Fitting a small binder to the nucleoside diphosphate kinase regulator

A patch of protein surface that mixes greasy side chains with acids and exposed backbone poses an awkward chemical problem. A binder has to cover the greasy parts closely without leaving polar groups stripped of water and short of a partner. This design run faced such a patch on the nucleoside diphosphate kinase regulator from Fibrobacter sp., using a helical minibinder of 75 residues. All structures and binding effects described here were computed, and none was measured.

Target sequence: MKKNLSENKLIILDTDAIRLKKLLEDKASGGHQYCSALKEEINKAQIVSKADMPEDVVIMNSTIEILDMEDNESIRYVLVYPWESDVDSCKISILAPIGTAIIGYRQGDEILWKVPGGTRKLKLTTVIQPQLNDQ

Starting binder: SDEELAREFIERVKRRYGDLPEEMEQTIIRIFKKYAGRSLVALSFQVWELFHQNGYSEEVIERIIEMAINLVLSR

Predicted complex (target, then binder):
């Protein structure tokens, strides 16, 4: 159970929206619960071009720093497509529950995250977008 | 130790869900050594990613994460 404290519409980069929709169509037969939720959010999202994308929004391939506010531990991740994921280098797939929970959110946003043993408050303390080439 | 916790976790996973590739077991040990004493959230993220990459269903992965977290909390 994830709860977005900001309540604003997600902002998704136009090229990411195309790639994510394609990915989710290829996964449709898999029945993944997070794929359905992500698909719904993309369909409702505000789709923007590179020129209109705010610098503090989590887009694909962003580097993000997530603070667990209970234990004050902060871990750096890169949000990637599934074929780029790598456990040892902290590259987290968009299909992971945390990936689906943060795409399109902004630096400073807080998320309630349920784990066994309780609910944690997570904060997106840093968002560094990848360099977006014109191509 | 965190390595001992990892090996207990591995044994429990194997008992319930079958054998694991050796490389996967070594990755589990690294994950536990890095995160088990530091961040339960980070531990859960990395366990999810590892098992998903290895073809486990989301439902099974949720149970596996619960198993990992409960071991750490019961130490």
């Amino acid at each position: 159970m994830k709860k977005n404290l900001s309540e604003n519409k997600l902002i998704i980069l136009d090229t990411d929206a195309i790639r994510l929709k394609k990915l989710l169509e290829d996964k449709a037969s898999g029945g993944h619960q997070y794929c359905s939720a992500l698909k719904e959010e993309i369909n409702k999202a505000q789709i923007v071009s590179k020129a209109d994308m705010p610098e503090d929004v989590v887009i694909m391939n962003s580097t993000i720093e997530i603070l667990d506010m209970e234990d004050n531990e902060s871990i750096r991740y890169v949000l990637v497509y599934p074929w780029e994921s790598d456990v040892d280098s902290c590259k987290i797939s968009i299909l992971a529950p945390i990936g689906t929970a943060i795409i399109g959110y902004r630096q400073g946003d807080e998320i309630l995250w349920k784990v066994p043993g309780g609910t944690r408050k997570l904060k997106l303390t840093t968002v560094i977008q990848p360099q977006l080439n014109d191509q | 130790s965190d390595e001992e916790l990892a090996r207990e976790f591995i044994e429990r996973v194997k008992r319930r869900y079958g054998d694991l590739p050796e490389e996967m077991e070594q990755t589990i040990i690294r994950i536990f050594k890095k995160y088990a004493g530091r961040s339960l959230v980070a531990l859960s993220f990395q366990v999810w990613e590892l098992f998903h990459q290895n073809g486990y269903s989301e439902e099974v992965i949720e149970r596996i994460i619960e198993m990992a977290i409960n071991l750490v909390l019961s130490r």

The binder's third helix lay across the site, flanked by contacts from its second and fourth. Each trial altered the best design so far and was compared with it.

Trial 1 made the change E58->D in the binder's fourth helix, where the glutamate hydrogen-bonded to target H32 and the backbone of Q33 and leaned against Y34. The design ranked about the same and was not kept. The shorter aspartate only grazed Y34, which suggested that those hydrogen bonds added little.

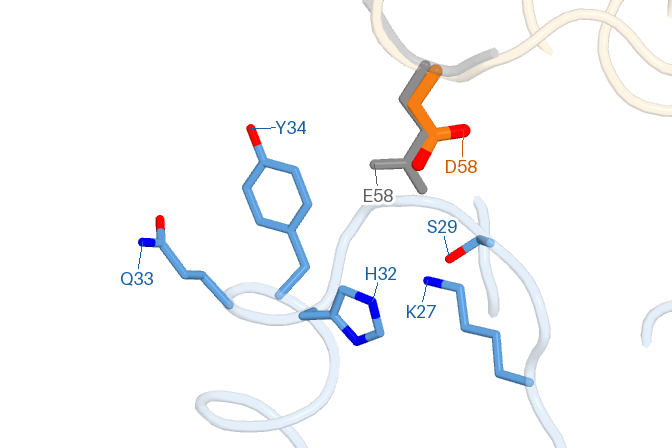
E58->D near target H32, Q33 and Y34, with the old side chain in gray, the new one in orange and target residues in blue. Dashes in these pictures mark polar contacts in a single prediction; some don't hold up in repeat predictions, and the text doesn't count them.

Trial 2 tested W48->F in the third helix, where the tryptophan covered target L95, A96 and P97. The result was a poorer predicted binder, with no reliable placement on the target. Phenylalanine is also aromatic, but its smaller ring may have covered too little of this nonpolar stretch.

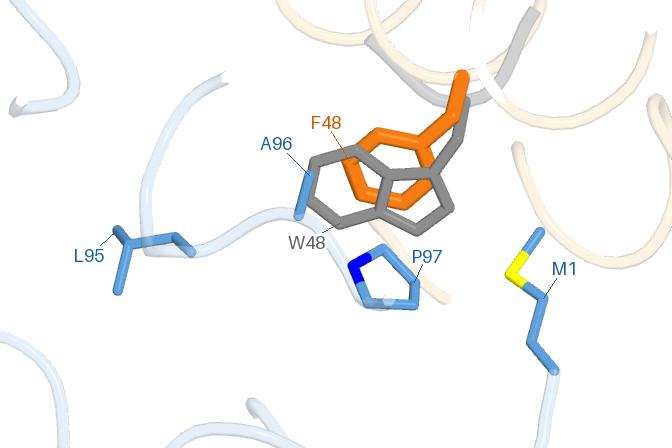
W48->F beside target L95, A96 and P97.

Trial 3 combined F45->H/E49->I, both in the third helix. The phenylalanine sat among target Y77, I92, I98 and W113, while the glutamate touched V87 and hydrogen-bonded to S85 and the backbone of S93. This design ranked far worse, and its position was uncertain. A polar histidine in such a greasy pocket was a plausible cause, though the two changes could not be separated.

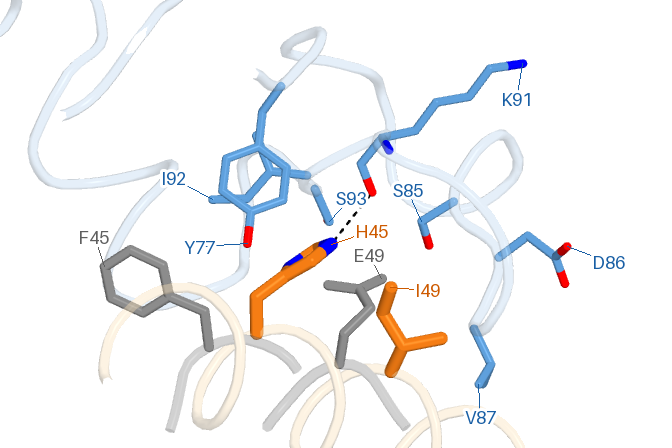
F45->H/E49->I with target Y77, S85, V87, I92 and S93.

Trial 4, F45->M/Q53->K, replaced the same pocket ring along with a third-helix glutamine that hydrogen-bonded to the side chain and backbone of target S85. It ranked worse and gave no trustworthy complex. Flexible methionine may have filled the pocket less well than a flat ring, but the lysine could also have been responsible.

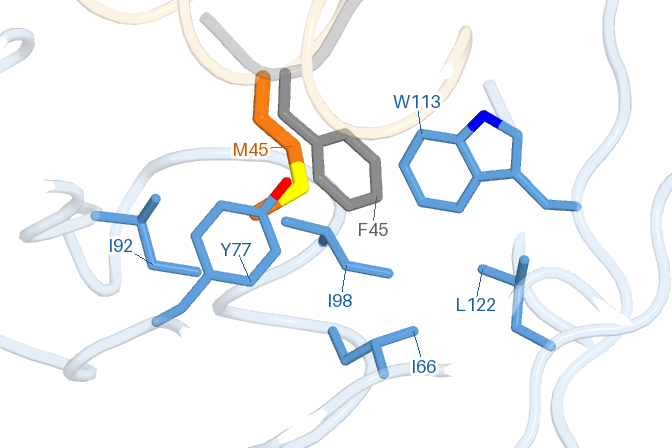
F45->M among target I66, Y77, I92, I98, W113 and L122.

Trial 5 made the changes W48->A/E49->H/H52->S along the third helix. The tryptophan had covered target L95 through P97, the glutamate had reached S85, V87 and S93, and the histidine had just brushed L95. Predicted binding was poorer, and no dependable arrangement emerged. Losing the large ring would fit trial 2, although the other changes may have contributed.

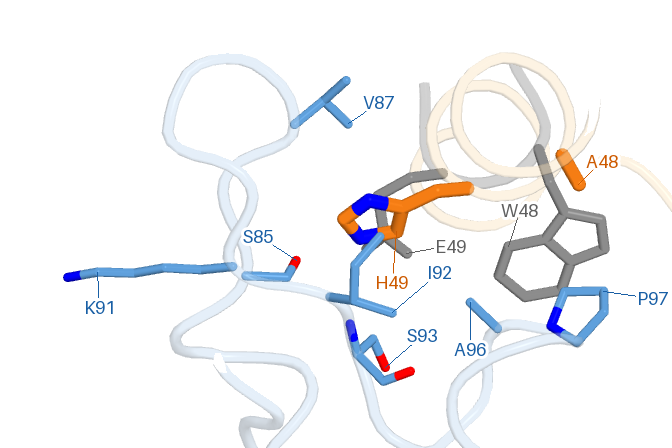
W48->A and E49->H near target S85, V87, S93, A96 and P97.

Trial 6 introduced A42->D/Q53->D. The third-helix alanine rested against target I75, and the glutamine was the one bonded to S85. The design ranked far worse and could not be placed with confidence. Either acid could have hurt, one by facing nonpolar I75 and the other by approaching the target's D86.

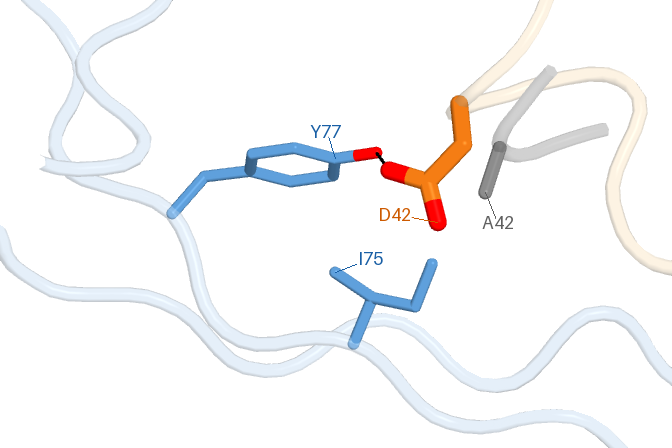
A42->D beside target I75 and Y77.

Trial 7 changed only that alanine against target I75, with A42->Q. The outcome was a much poorer predicted binder, again without a settled position. Since a neutral replacement was enough to do this, the spot probably had little room for a larger polar side chain, charged or not.

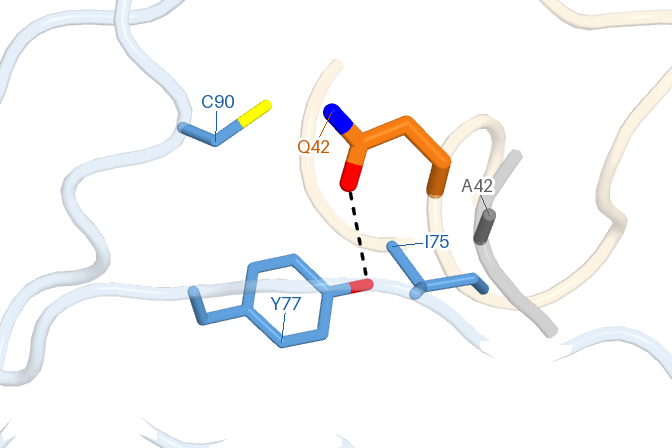
A42->Q near target I75, Y77 and C90.

Trial 8 tried Q53->M, removing the glutamine's hydrogen bonds to target S85. It ranked far better and became the best design so far. The methionine lay against target S85 and V87, and binder L50 also came into contact with V87. Nonpolar cover around this valine was probably worth more than hydrogen bonds that water could supply equally well.

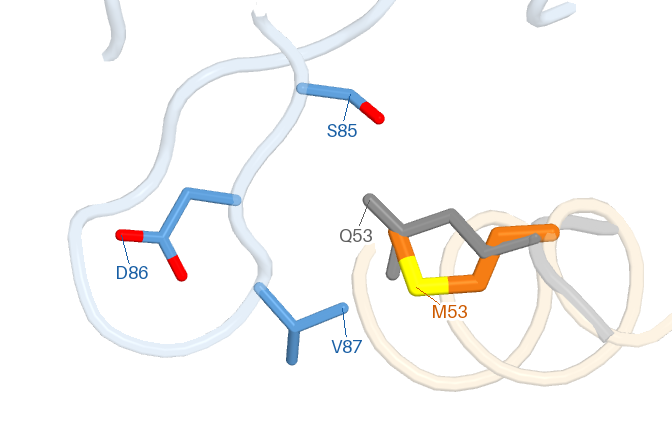
Q53->M beside target S85, D86 and V87.

Trial 9 made the change I69->L in the fourth helix, where the isoleucine touched target P116. The ranking hardly moved, so the isoleucine stayed. Leucine kept the proline contact, while binder I31 lost touch with target V87. The proline seemed indifferent to how its neighbor was branched.

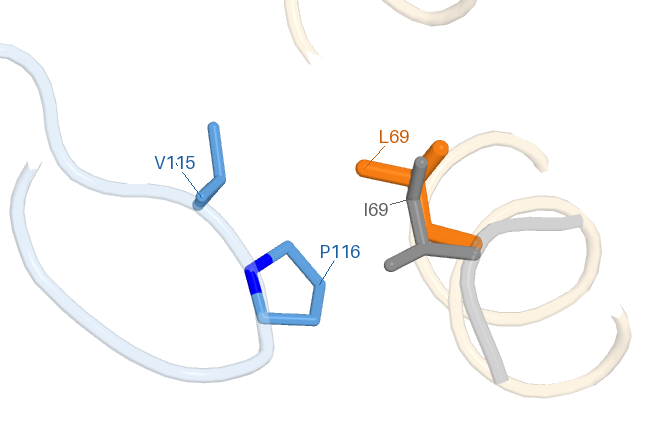
I69->L next to target V115 and P116.

Trial 10 combined R38->Q/V41->I/L50->Y. The loop arginine formed a salt bridge with target E73, touched I75 and hydrogen-bonded to the backbone of S74. In the third helix, the valine met target R120 and L122, and the leucine met V87. The design ranked far worse, with no credible docking. The lost salt bridge or crowding from either larger residue could have explained it.

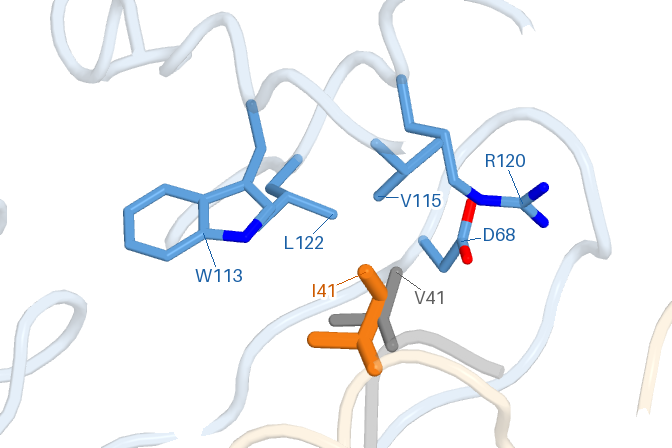
V41->I among target D68, W113, V115, R120 and L122.

Trial 11 paired Q46->D/I69->V. The third-helix glutamine touched target V87 and hydrogen-bonded to its backbone, and the isoleucine lay against P116. This was a better predicted binder, and both changes were carried forward. The aspartate stayed against V87 and hydrogen-bonded to target Y77, while the valine retained P116. Binder F45 gained target I75 and binder H52 settled against L95, but L50 and M53 lost their contacts around V87. A tyrosine hydroxyl is a good partner for a carboxylate, which may have helped, though neither change was tested alone.

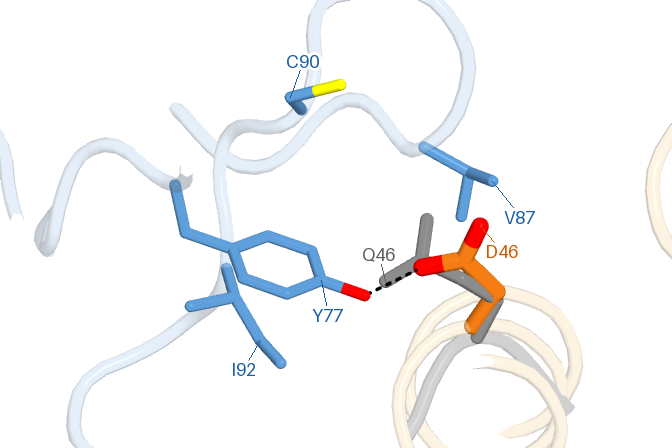
Q46->D with target Y77, V87, C90 and I92.

Trial 12 tested H52->Q, replacing the histidine that now rested on target L95. Predicted binding was essentially unchanged, and the change was set aside. Glutamine kept that contact and hydrogen-bonded to the backbone of target L95 and A96, but binder W48 slipped off L95. The gain and loss may have cancelled.

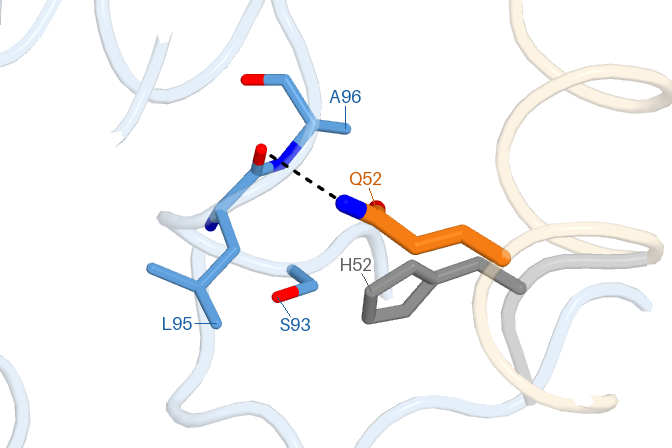
H52->Q near target S93, L95 and A96.

Trial 13 made the change E49->L. The glutamate touched target S85, V87, I92 and S93, with hydrogen bonds to S85 and the S93 backbone. The design ranked about level and was not adopted. Leucine lay against S85, V87 and I92, and binder M53 regained S85. Meanwhile binder H52 left target L95, and binder E58 lost its bond to H32. Nonpolar contact apparently made up for the missing hydrogen bonds, but no more.

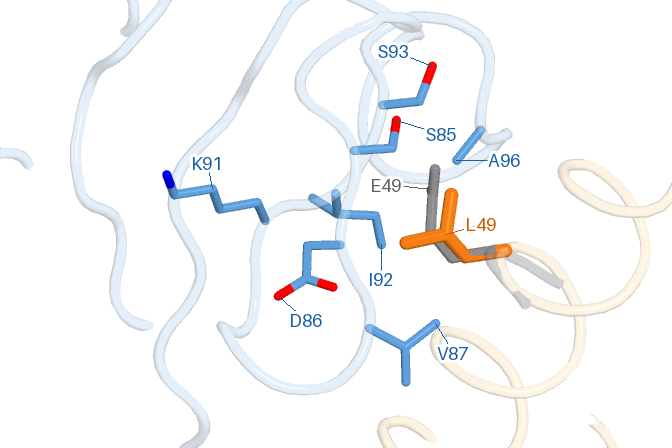
E49->L among target S85, V87, I92 and S93.

Trial 14, E49->L/R75->Q, replaced the same glutamate together with the binder's terminal arginine, which had no lasting contact with the target. Again the ranking was about the same, and neither change was kept. The leucine made the same contacts as in trial 13, and the glutamine stayed clear of the target, so the tail appeared to matter little.

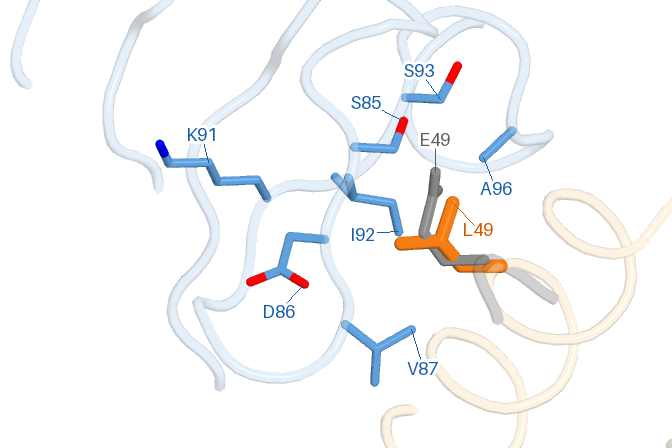
E49->L beside target S85, D86, V87, I92 and S93.

Trial 15 brought together R12->I/E49->L/H52->Q. The first-helix arginine had no regular target contact, the glutamate bonded to target S85 and S93, and the histidine touched L95. The combination ranked better and became the best design so far. Leucine met target V87 and I92, and glutamine hydrogen-bonded to the L95 backbone. Binder S39 gained target E73 and binder M53 regained S85, while W48 lost L95. The isoleucine remained away from the target. Because E49->L and H52->Q had each been neutral alone, the gain may have come from their pairing or from an indirect effect of R12->I. The contacts did not settle which.

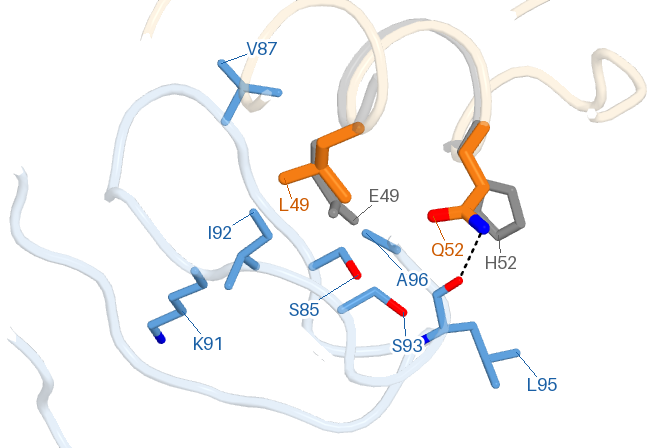
E49->L and H52->Q with target S85, V87, I92, S93, L95 and A96.

Trial 16 tried I65->V in the fourth helix, where the isoleucine touched target P116. It ranked no differently to speak of, and the isoleucine was retained. Valine made no consistent contact, suggesting that this one was dispensable, perhaps because other residues also covered the proline.

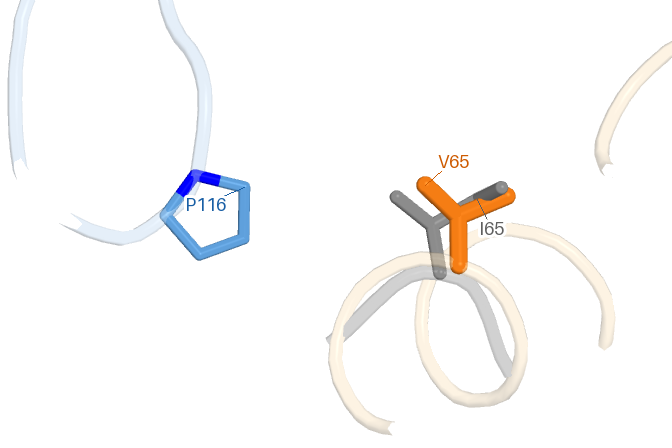
I65->V near target P116.

The best design overall came from trial 15 and carried R12->I/Q46->D/E49->L/H52->Q/Q53->M/I69->V. It ranked far better than the start and had a confidently predicted interface.

Final binder: SDEELAREFIEIVKRRYGDLPEEMEQTIIRIFKKYAGRSLVALSFDVWLLFQMNGYSEEVIERIIEMAVNLVLSR

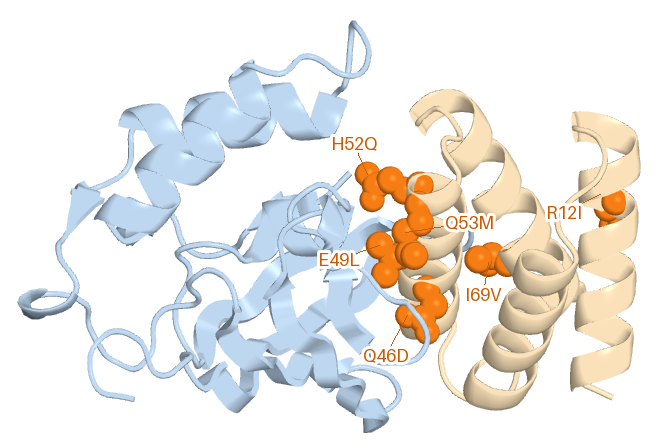
The final complex, with the target in pale blue, the binder in pale orange and side chains that differ from the start as orange spheres.

For this target, the predictions favor a largely nonpolar face on the binder's third helix. They support a small alanine at position 42 against target I75 and a tryptophan at 48 over A96 and P97. Phenylalanine at 45, among target Y77, I98 and W113, also looks worth keeping, though it was only replaced alongside other changes. The clearest single gain was methionine at 53, by the target's S85 to V87 loop, which binder L49 and L50 also helped cover in the final model.

The favored polar residues have specific partners: binder D46 with target Y77, Q52 with the L95 backbone, and R30 and R38 with D88 and E73. None of these pairings was shown to help on its own. Binder positions 58, 65 and 69 appear tolerant of conservative changes. The predictions argue most directly against a larger polar residue at 42 or a smaller ring at 48, and more tentatively against charge at 53 or added bulk at 41 and 50.